Mutations at the interface of a nanobody with a Rhodoplanes Fido domain-containing protein

The site on this Fido domain-containing protein from Rhodoplanes poses a problem of mixed chemistry. Acidic loops lie beside helices that carry both arginines and small nonpolar side chains, so a binder has to accommodate charges of either sign along with hydrophobic surface. The binder here is a 116-residue nanobody. All structures and effects on binding are computed, and none is measured.

Target sequence: MLDLAAIEASLRVVAHAFVRLNLSLQDLRESPDEGWIDRMMAGYAAVDDLVHRKVDLFAFGHLRDWLELNALVLCGTDAVVRADAAGHLAATEQRFYERADGGIRDIVEWHALHAHETPWRRAAGVYIRMLSTPELFVEGNHRTGTLIMSWVLAREGLPPIALTLDNAKALLDWSGVFKARSKAGLRLRLEMPWLKNRFAAVLEQSACPAFRRAGVRPGAAV

Starting nanobody: EVQLVESGGGLVQAGGSLRLFCAASGFTFSKARMAWLRQAPGKRREWVALIISDGSTIYADSVKDRFTISRDNAKNTVSLQMNSLKPEDTAIYFCARLKNGRYDLWGQGTQVTVSS

Folding the sequences together gives this model.
């Protein structure tokens, strides 16, 4: 289970330090808009609920939960905001089910072929597939990807991934590396085992046990 | 200095065509997601078409197969080719940038009037 209060506190610390943090990044990021933490926390709460209910996000009947996580990080739960974004959300759904060189099918198939790997490696690989070109969503791939990785880890009893002052540079810089890769390109196909393993190590170093509910220790992956 | 400027609006008969242009300045245009929206008199603003940085396009159902959004990254422009125009296409058309789930930059709009 996720410790939502600990996650929120960490995100607020990162937000206060954002300007200085941004100057340290390999690529400058635009400032987050107002309310981004509240939207991320709606996403983490949804992940916590999915873990509690033992929902399998890779199951056919649950692929729409990925779209809901993306809508949460962009719009939150406000019905007026969602109505105003309806065209954007519809465009995102069209892209999500697109089959050419990407989309959700690419990720589901990749994960199925790598189901024997550790949760860290599976989370890393899914994230790489979400962010590499063409990205899974029109927007919010980094934020939604963090929620999906958190689900993969938390369902296995491991800490979810949320930004801290200590991990933010590594997580944000690596996301830029993955966005520069193409799923259609031979380069990613050849690099994928190394990138996945390297980023899995980054995720494990980035994990914070305090983001789990008390008394549960990170378990070894199978 | 960050701005969007629309042009190309006007009066056209039903069944006619019109091409709108949007000139962008002050930001990295080639990485931006750009949209056309419209607002008819007495109605809410609605999304018409979206083009993302990789060139892929998405259209509202009401304009699909009649309108084409395109971009020219060398000229920092996005355009909207509107064919088979109908009186219900009458609206002020806005160019906008999509960022962080919001349209955070808007042009002033250009009027399109389709007479029957």
């Amino acid at each position: 289970m996720l410790d939502l209060a600990a996650i929120e506190a960490s995100l607020r610390v990162v937000a206060h330090a954002f300007v200085r943090l941004n100057l340290s990044l390999q690529d400058l990021r635009e400032s987050p808009d107002e309310g981004w933490i509240d939207r991320m926390m709606a996403g983490y709460a949804a992940v916590d609920d999915l873990v509690h209910r033992k929902v399998d996000l890779f199951a056919f009947g649950h692929l729409r939960d990925w779209l809901e996580l993306n809508a949460l990080v962009l719009c939150g739960t406000d019905a007026v905001v969602r109505a105003d974004a309806a065209g954007h959300l519809a465009a995102t759904e069209q892209r999500f089910y697109e089959r050419a060189d990407g989309g959700i099918r690419d990720i589901v198939e990749w994960h199925a072929l790598h189901a024997h790997e550790t949760p860290w490696r599976r989370a890393a690989g899914v994230y790489i597939r979400m962010l590499s070109t063409p990205e899974l969503f029109v927007e919010g791939n980094h934020r939604t990807g963090t929620l999906i990785m958190s689900w993969v880890l938390a369902r296995e009893g491991l800490p979810p991934i949320a930004l801290t002052l200590d991990n933010a540079k590594a997580l944000l810089d690596w996301s830029g590396v993955f966005k520069a890769r193409s799923k259609a390109g031979l380069r990613l196909r050849l690099e994928m085992p190394w990138l996945k393993n390297r980023f899995a190590a980054v995720l494990e170093q980035s994990a914070c046990p305090a983001f789990r509910r008390a008394g549960v220790r990170p378990g070894a992956a199978v | 200095e960050v701005q969007l400027v629309e042009s190309g609006g006007g009066l056209v008969q039903a069944g006619g065509s019109l091409r709108l242009f949007c000139a962008a300045s002050g930001f990295t245009f080639s990485k931006a997601r750009m949209a056309w929206l419209r607002q008819a008199p007495g109605k809410r603003r609605e999304w018409v078409a979206l083009i993302i940085s990789d060139g892929s396009t998405i259209y509202a159902d009401s304009v699909k197969d009649r309108f084409t959004i395109s971009r020219d990254n060398a000229k920092n422009t996005v355009s909207l080719q509107m064919n088979s125009l109908k009186p219900e296409d009458t609206a002020i058309y806005f160019c906008a940038r999509l960022k962080n789930g919001r349209y955070d930059l808007w042009g002033q709009g250009t009027q399109v009037t389709v007479s029957s």

Residues are numbered sequentially along each chain, without an antibody numbering scheme. In the starting model, binder Arg33 in CDR1 forms a salt bridge with target Glu139. CDR2 meets target Ala91, Arg95 and Val138, CDR3 reaches target Glu30, Asp33, His88 and Glu139, and framework Trp47 rests on target Gly87. Each design is made from, and compared with, the best one so far, called the working design.

1. With R33P + D54Y + N100I, the binder is predicted to hold the target far less firmly. The mutations remove the charges that pair binder Arg33 with target Glu139 and binder Asp54 with target Arg95, and put a nonpolar side chain where Asn100 meets target Asp33. No reliable pose emerges, so the lost charge pairs are only a plausible cause.

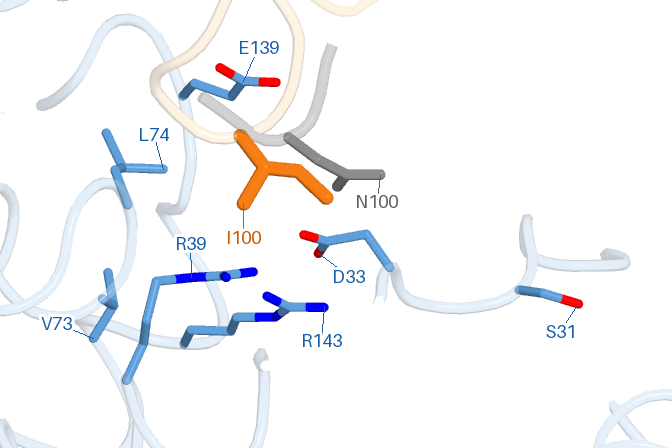
N100I, with the old side chain in gray, the new one in orange and target residues, including Asp33, Glu139 and Arg143, in blue. Dashes in these pictures mark polar contacts in a single prediction; a bond that most other predictions lack is treated as absent in the text.

2. R33S + I52E + I58V weakens predicted binding. Binder Arg33 and Ile52 both lie against target Val138 beforehand, and Ile58 against target Ala91. The variant cannot be placed with confidence, but exchanging a positive charge for a negative one near target Val138 and Glu139 probably suits neither residue.

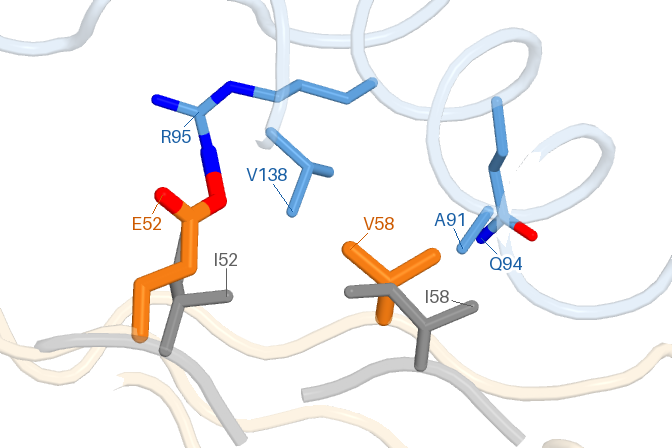
I58V and I52E with target Ala91, Gln94, Arg95 and Val138.

3. Incorporating L50M + D54T + K99Q is expected to reduce affinity. Binder Met50 gains packing against target His88, but Thr54 loses the salt bridge to target Arg95 and only grazes Thr133. Binder Gln99 offers target Glu30 a hydrogen bond in place of a salt bridge. The new packing apparently fails to make up for the lost charge pairs.

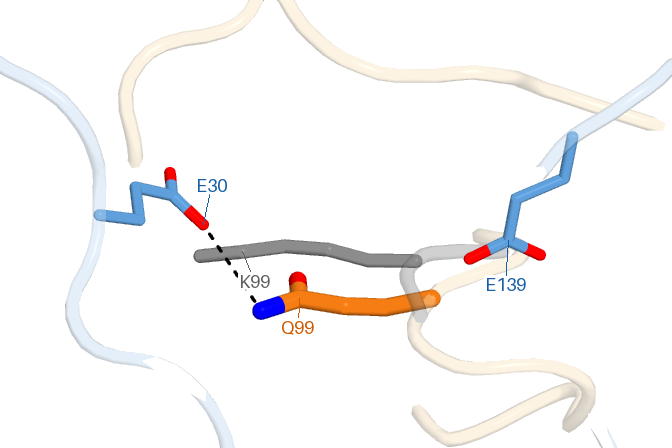
K99Q with target Glu30 and Glu139.

4. Here R33N + G101W is examined, and modelled binding is greatly diminished. Asparagine cannot reproduce the salt bridge from binder Arg33 to target Glu139, while tryptophan adds great bulk where the backbone of binder Gly101 bonds to that same glutamate. Either could be responsible, and there is no dependable pose to inspect.

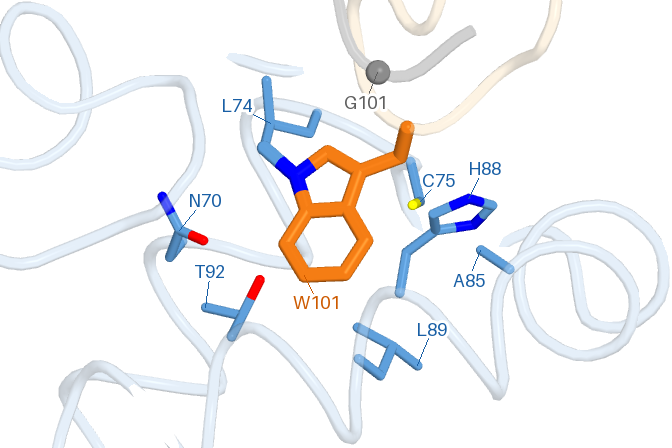
G101W among target residues including Leu74, Cys75, Ala85 and His88.

5. For the binder carrying S56A + L98Y + N100F, computed association is strongly disfavored relative to the working design. Binder position 56 loses the hydroxyl that bonds to target Arg95, and aromatic rings replace the CDR3 side chains lying against target His88 and Asp33. Crowding of the loop is possible, although the new geometry is unresolved.

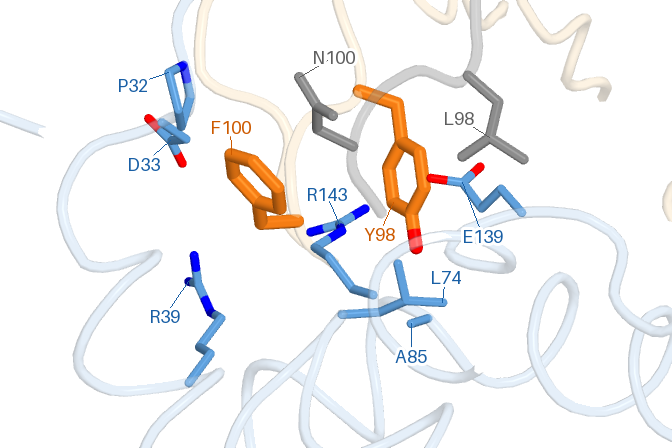
N100F and L98Y near target Asp33, Leu74, Ala85 and Glu139.

6. In models of the complex, the G101H variant binds less favorably than the working design. Binder Gly101 makes a backbone hydrogen bond to target Glu139, whereas the histidine variant finds no settled pose. This single mutation suggests that an imidazole ring is hard to fit where CDR3 comes so close to the target.

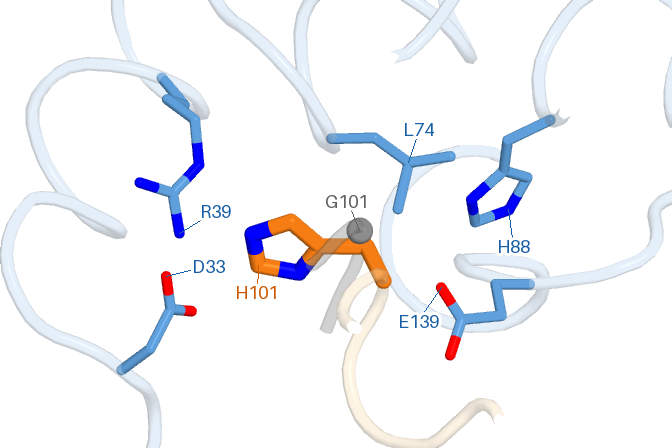
G101H near target Leu74, His88 and Glu139.

7. With I58V + R102L, the binder is predicted to hold the target less firmly. Binder Val58 still touches target Ala91, though with a smaller side chain. Binder Leu102 gives up the salt bridge to target Asp33, sheds the like charge near Arg39 and merely brushes Val81. This design alone cannot apportion the loss between the mutations.

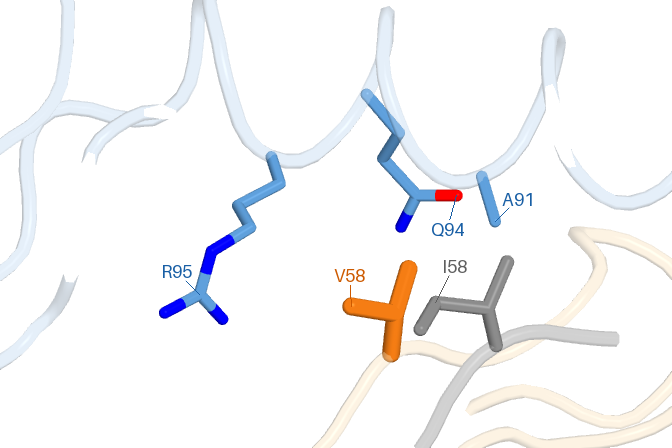
I58V with target Ala91, Gln94 and Arg95.

8. R102K has essentially no effect on predicted binding and is not retained. Binder Lys102 makes no persistent contact, so the salt bridge to target Asp33 and the close approach to target Arg39 both disappear. The attraction and repulsion may roughly cancel, or both may count for little.

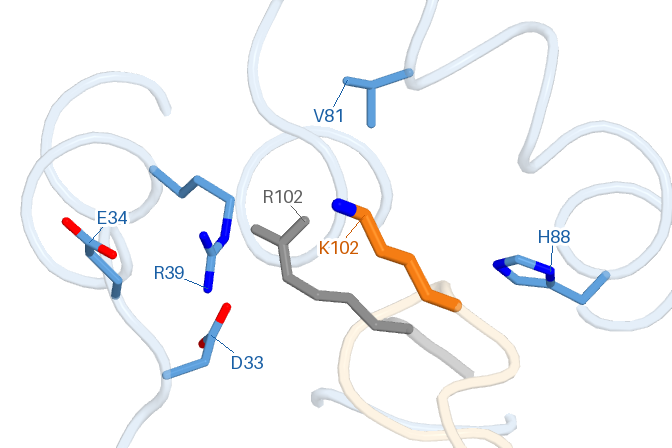
R102K near target Asp33, Glu34 and Arg39.

9. Incorporating D54M + K99Y + N100M is expected to reduce affinity sharply. The binder loses its charged partners for target Arg95 and Glu30, along with the amide that lies against target Asp33. No trustworthy pose results, but larger, less polar side chains seem a poor match for these charged residues.

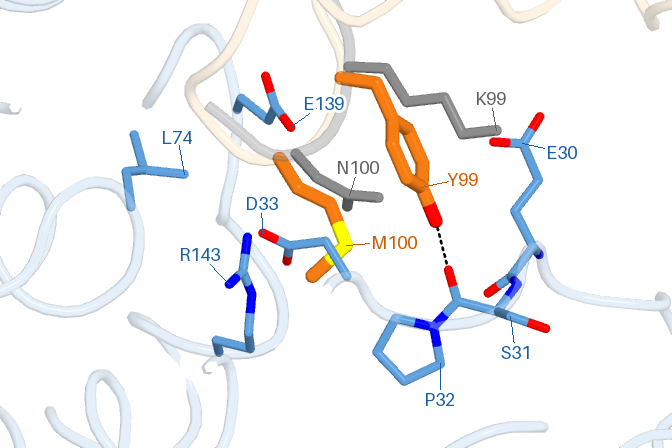
N100M and K99Y near target Glu30, Asp33 and Glu139.

10. Here R33W is examined alone, and it greatly diminishes computed binding. Binder Arg33 lies against target Val138 and pairs with Glu139. Tryptophan removes the charge and introduces a broad, rigid double ring. With the variant's placement uncertain, the effects of charge and shape cannot be separated.

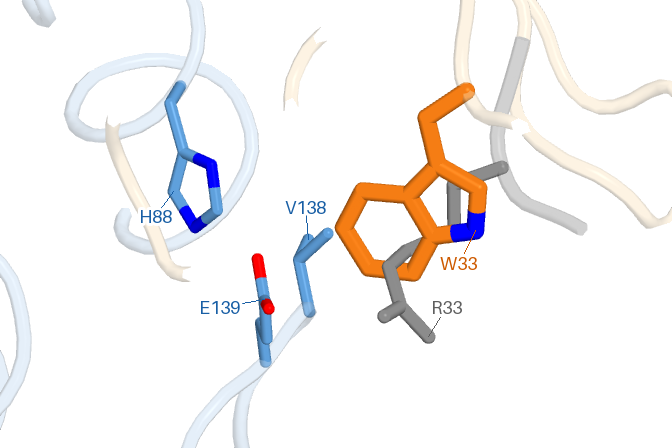
R33W with target His88, Val138 and Glu139.

11. For the binder carrying S56N + N100G, predicted association is strongly disfavored. Binder Ser56 originally bonds to target Arg95, while Asn100 rests on target Asp33 and bonds through its backbone to Glu139. Glycine removes the side-chain packing and may loosen CDR3, but no clear pose is available to confirm this.

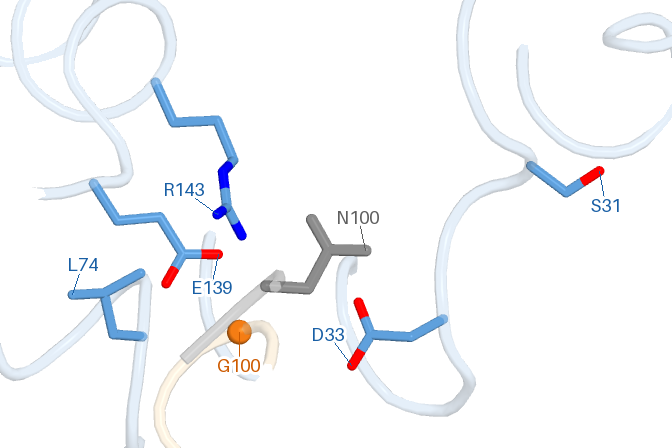
N100G near target Asp33, Glu139 and Arg143.

12. In models of the complex, the R33Y + D54Q + L98Y variant binds far less favorably than the working design. It lacks the charges that pair with target Glu139 and Arg95, and carries a larger side chain where binder Leu98 meets target His88. Its position is poorly defined, and no single mutation can be blamed.

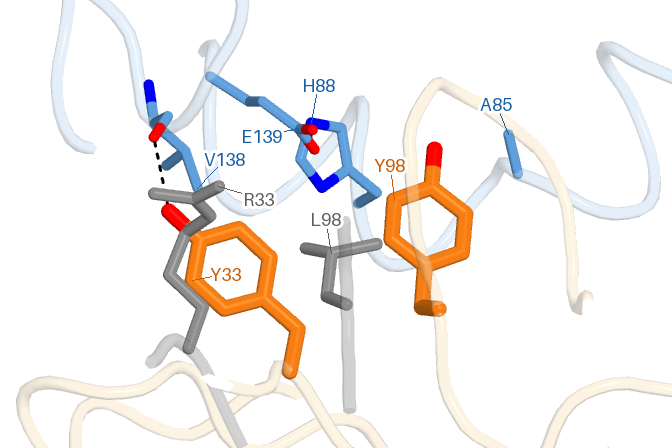
L98Y and R33Y with target Ala85, His88, Val138 and Glu139.

13. With G101V, the binder is predicted to hold the target less firmly. Binder Val101 packs against target Leu74, Cys75, Ala85 and His88, but its backbone bond to Glu139 is gone. Binder Lys99 also loses its packing on target Glu30, and Arg102 its salt bridge to target Asp33. The branched side chain appears to win its contacts by displacing the surrounding loop.

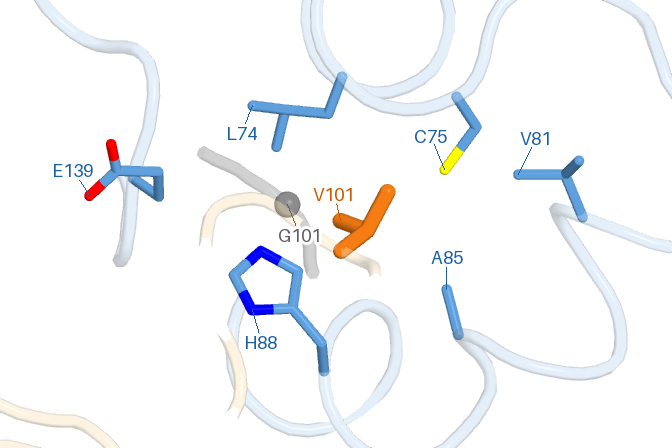
G101V among target Leu74, Cys75, Ala85, His88 and Glu139.

14. I58Y greatly improves predicted binding, and this variant replaces the starting nanobody as the working design. Where binder Ile58 packs only against target Ala91, Tyr58 extends along the helix to Gln94 and Arg95 and forms a hydrogen bond with Arg95. The gain belongs to this mutation, probably because the ring covers more of the helix while the hydroxyl suits its polar side chains.

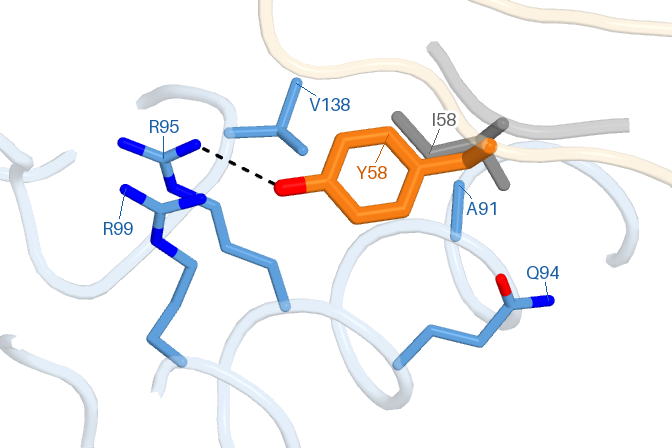
I58Y near target Ala91, Gln94 and Arg95.

15. Incorporating R33K + D54G + Y59A is expected to reduce affinity. Binder Lys33 preserves the contacts with target Val138 and Glu139, and Ala59 keeps the backbone bond that Tyr59 makes to target Gln94. Binder Gly54, however, loses the salt bridge to target Arg95. The bond from binder Ser56 to that arginine also goes, as does the packing of Asn100 on target Asp33. These contacts point to D54G, although it is not tested alone.

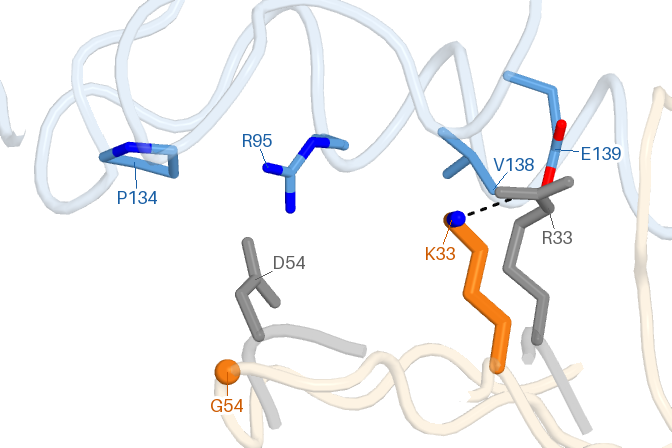
R33K and D54G with target Arg95, Pro134, Val138 and Glu139.

16. Here N100H is examined. Modelled binding is about the same, and the working design keeps Asn100. Binder His100 retains the packing against target Asp33 and the backbone bond to Glu139, but lacks the hydrogen bonds that the asparagine makes to target Asp33 and Arg143. Those bonds seem to add little net benefit.

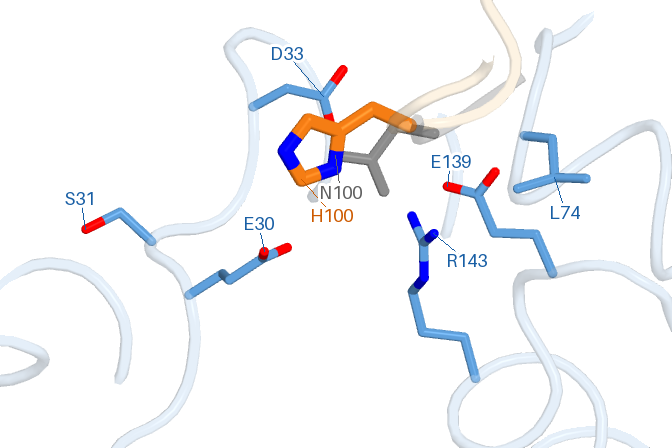
N100H near target Asp33, Glu139 and Arg143.

17. For the binder carrying R33Y + I52L + G101A, computed association is favored over the working design, and all three mutations are carried forward. Binder Tyr33 forfeits the salt bridge but still lies against target Val138 and Glu139 and bonds to the Val138 backbone. Binder Leu52 keeps the contact with target Val138. Binder Ala101 trades a backbone bond to target His88 for packing on Leu74 and His88 and, unlike valine, preserves the bond to Glu139. A methyl group may be about the size this space accepts, though no mutation is isolated. The gain comes despite lost contacts from binder Arg44, Leu50 and Ser56 to target Asp84, Val138 and Arg95, respectively.

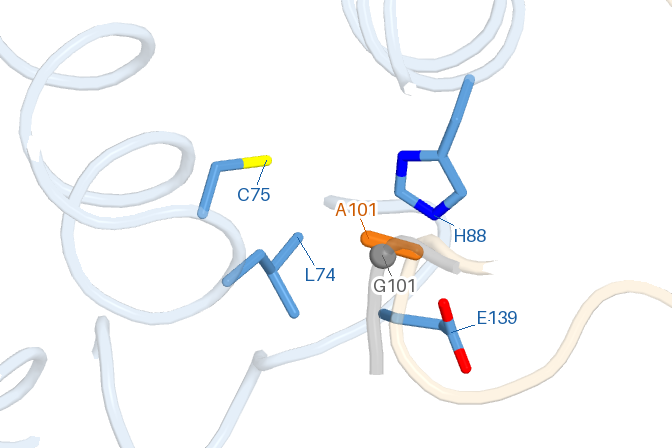
G101A with target Leu74, Cys75, His88 and Glu139.

18. In models of the complex, the Y33R + L98D variant binds more favorably and becomes the working design. Restored binder Arg33 regains its salt bridge to target Glu139 while giving up the tyrosine's contacts with Val138. Binder Asp98 keeps the packing against target His88 and adds a hydrogen bond to it, and Leu50 gains contact with target Ala91. The aspartate sits close to the like charge of target Glu139, a repulsion that the arginine may offset, so the two mutations could depend on each other.

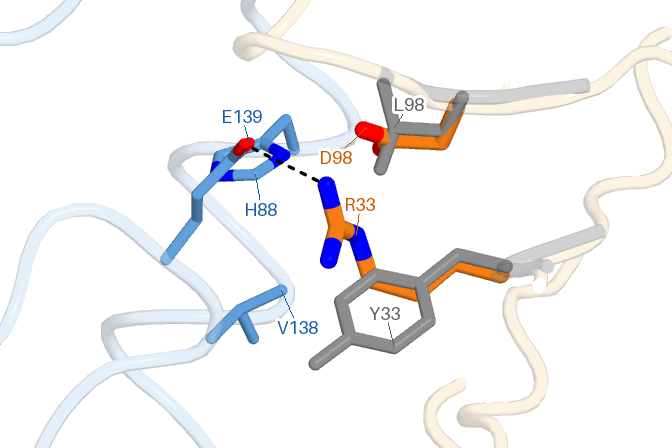
Y33R and L98D with target His88, Val138 and Glu139.

Design 18 is the best overall. It differs from the starting nanobody by I52L + I58Y + L98D + G101A, has a confidently modelled interface and is predicted to bind far better.

Final nanobody: EVQLVESGGGLVQAGGSLRLFCAASGFTFSKARMAWLRQAPGKRREWVALILSDGSTYYADSVKDRFTISRDNAKNTVSLQMNSLKPEDTAIYFCARDKNARYDLWGQGTQVTVSS

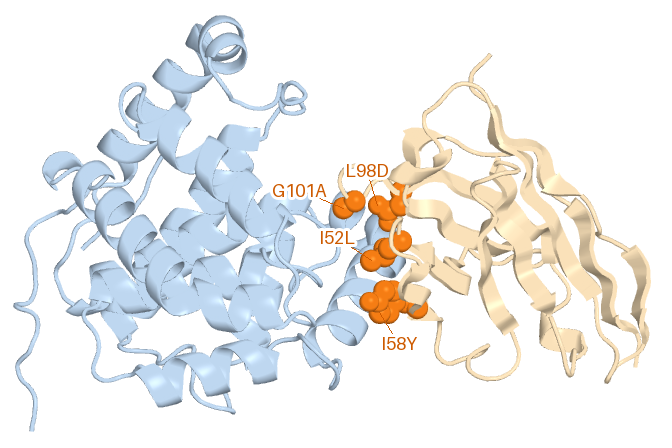
The whole final complex, with the target in pale blue, the binder in pale orange and the side chains that differ from the start as orange spheres.

The predictions most clearly favor tyrosine at binder position 58, which in the final model lies along target Ala91, Gln94, Arg95 and Glu98 and hydrogen-bonds to the last two. Hydrophobic binder residues Trp47, Leu50 and Leu52 cover the neighboring surface formed by target Gly87, Ala90, Ala91 and Val138. The favored design also sets binder Arg33 against target Glu139 and Lys99 against target Glu30, although tyrosine at position 33 is accommodated in one combination.

In CDR3, the predictions favor keeping the backbone of positions 100 and 101 bonded to target Glu139, with asparagine or histidine at 100 and a small residue at 101. Binder Ala101 and Asp98, both against target His88, are supported only in combination with other mutations. The salt bridge from binder position 102 appears dispensable.

The predictions disfavor tryptophan at binder position 33 and valine or histidine at 101. Every design that replaces binder Asp54, Ser56 or Lys99, or puts glycine or a hydrophobic residue at 100, also fares worse, though always with other mutations present. Overall, the models favor added packing that leaves the CDR3 backbone in place and the target's charged residues with suitable partners.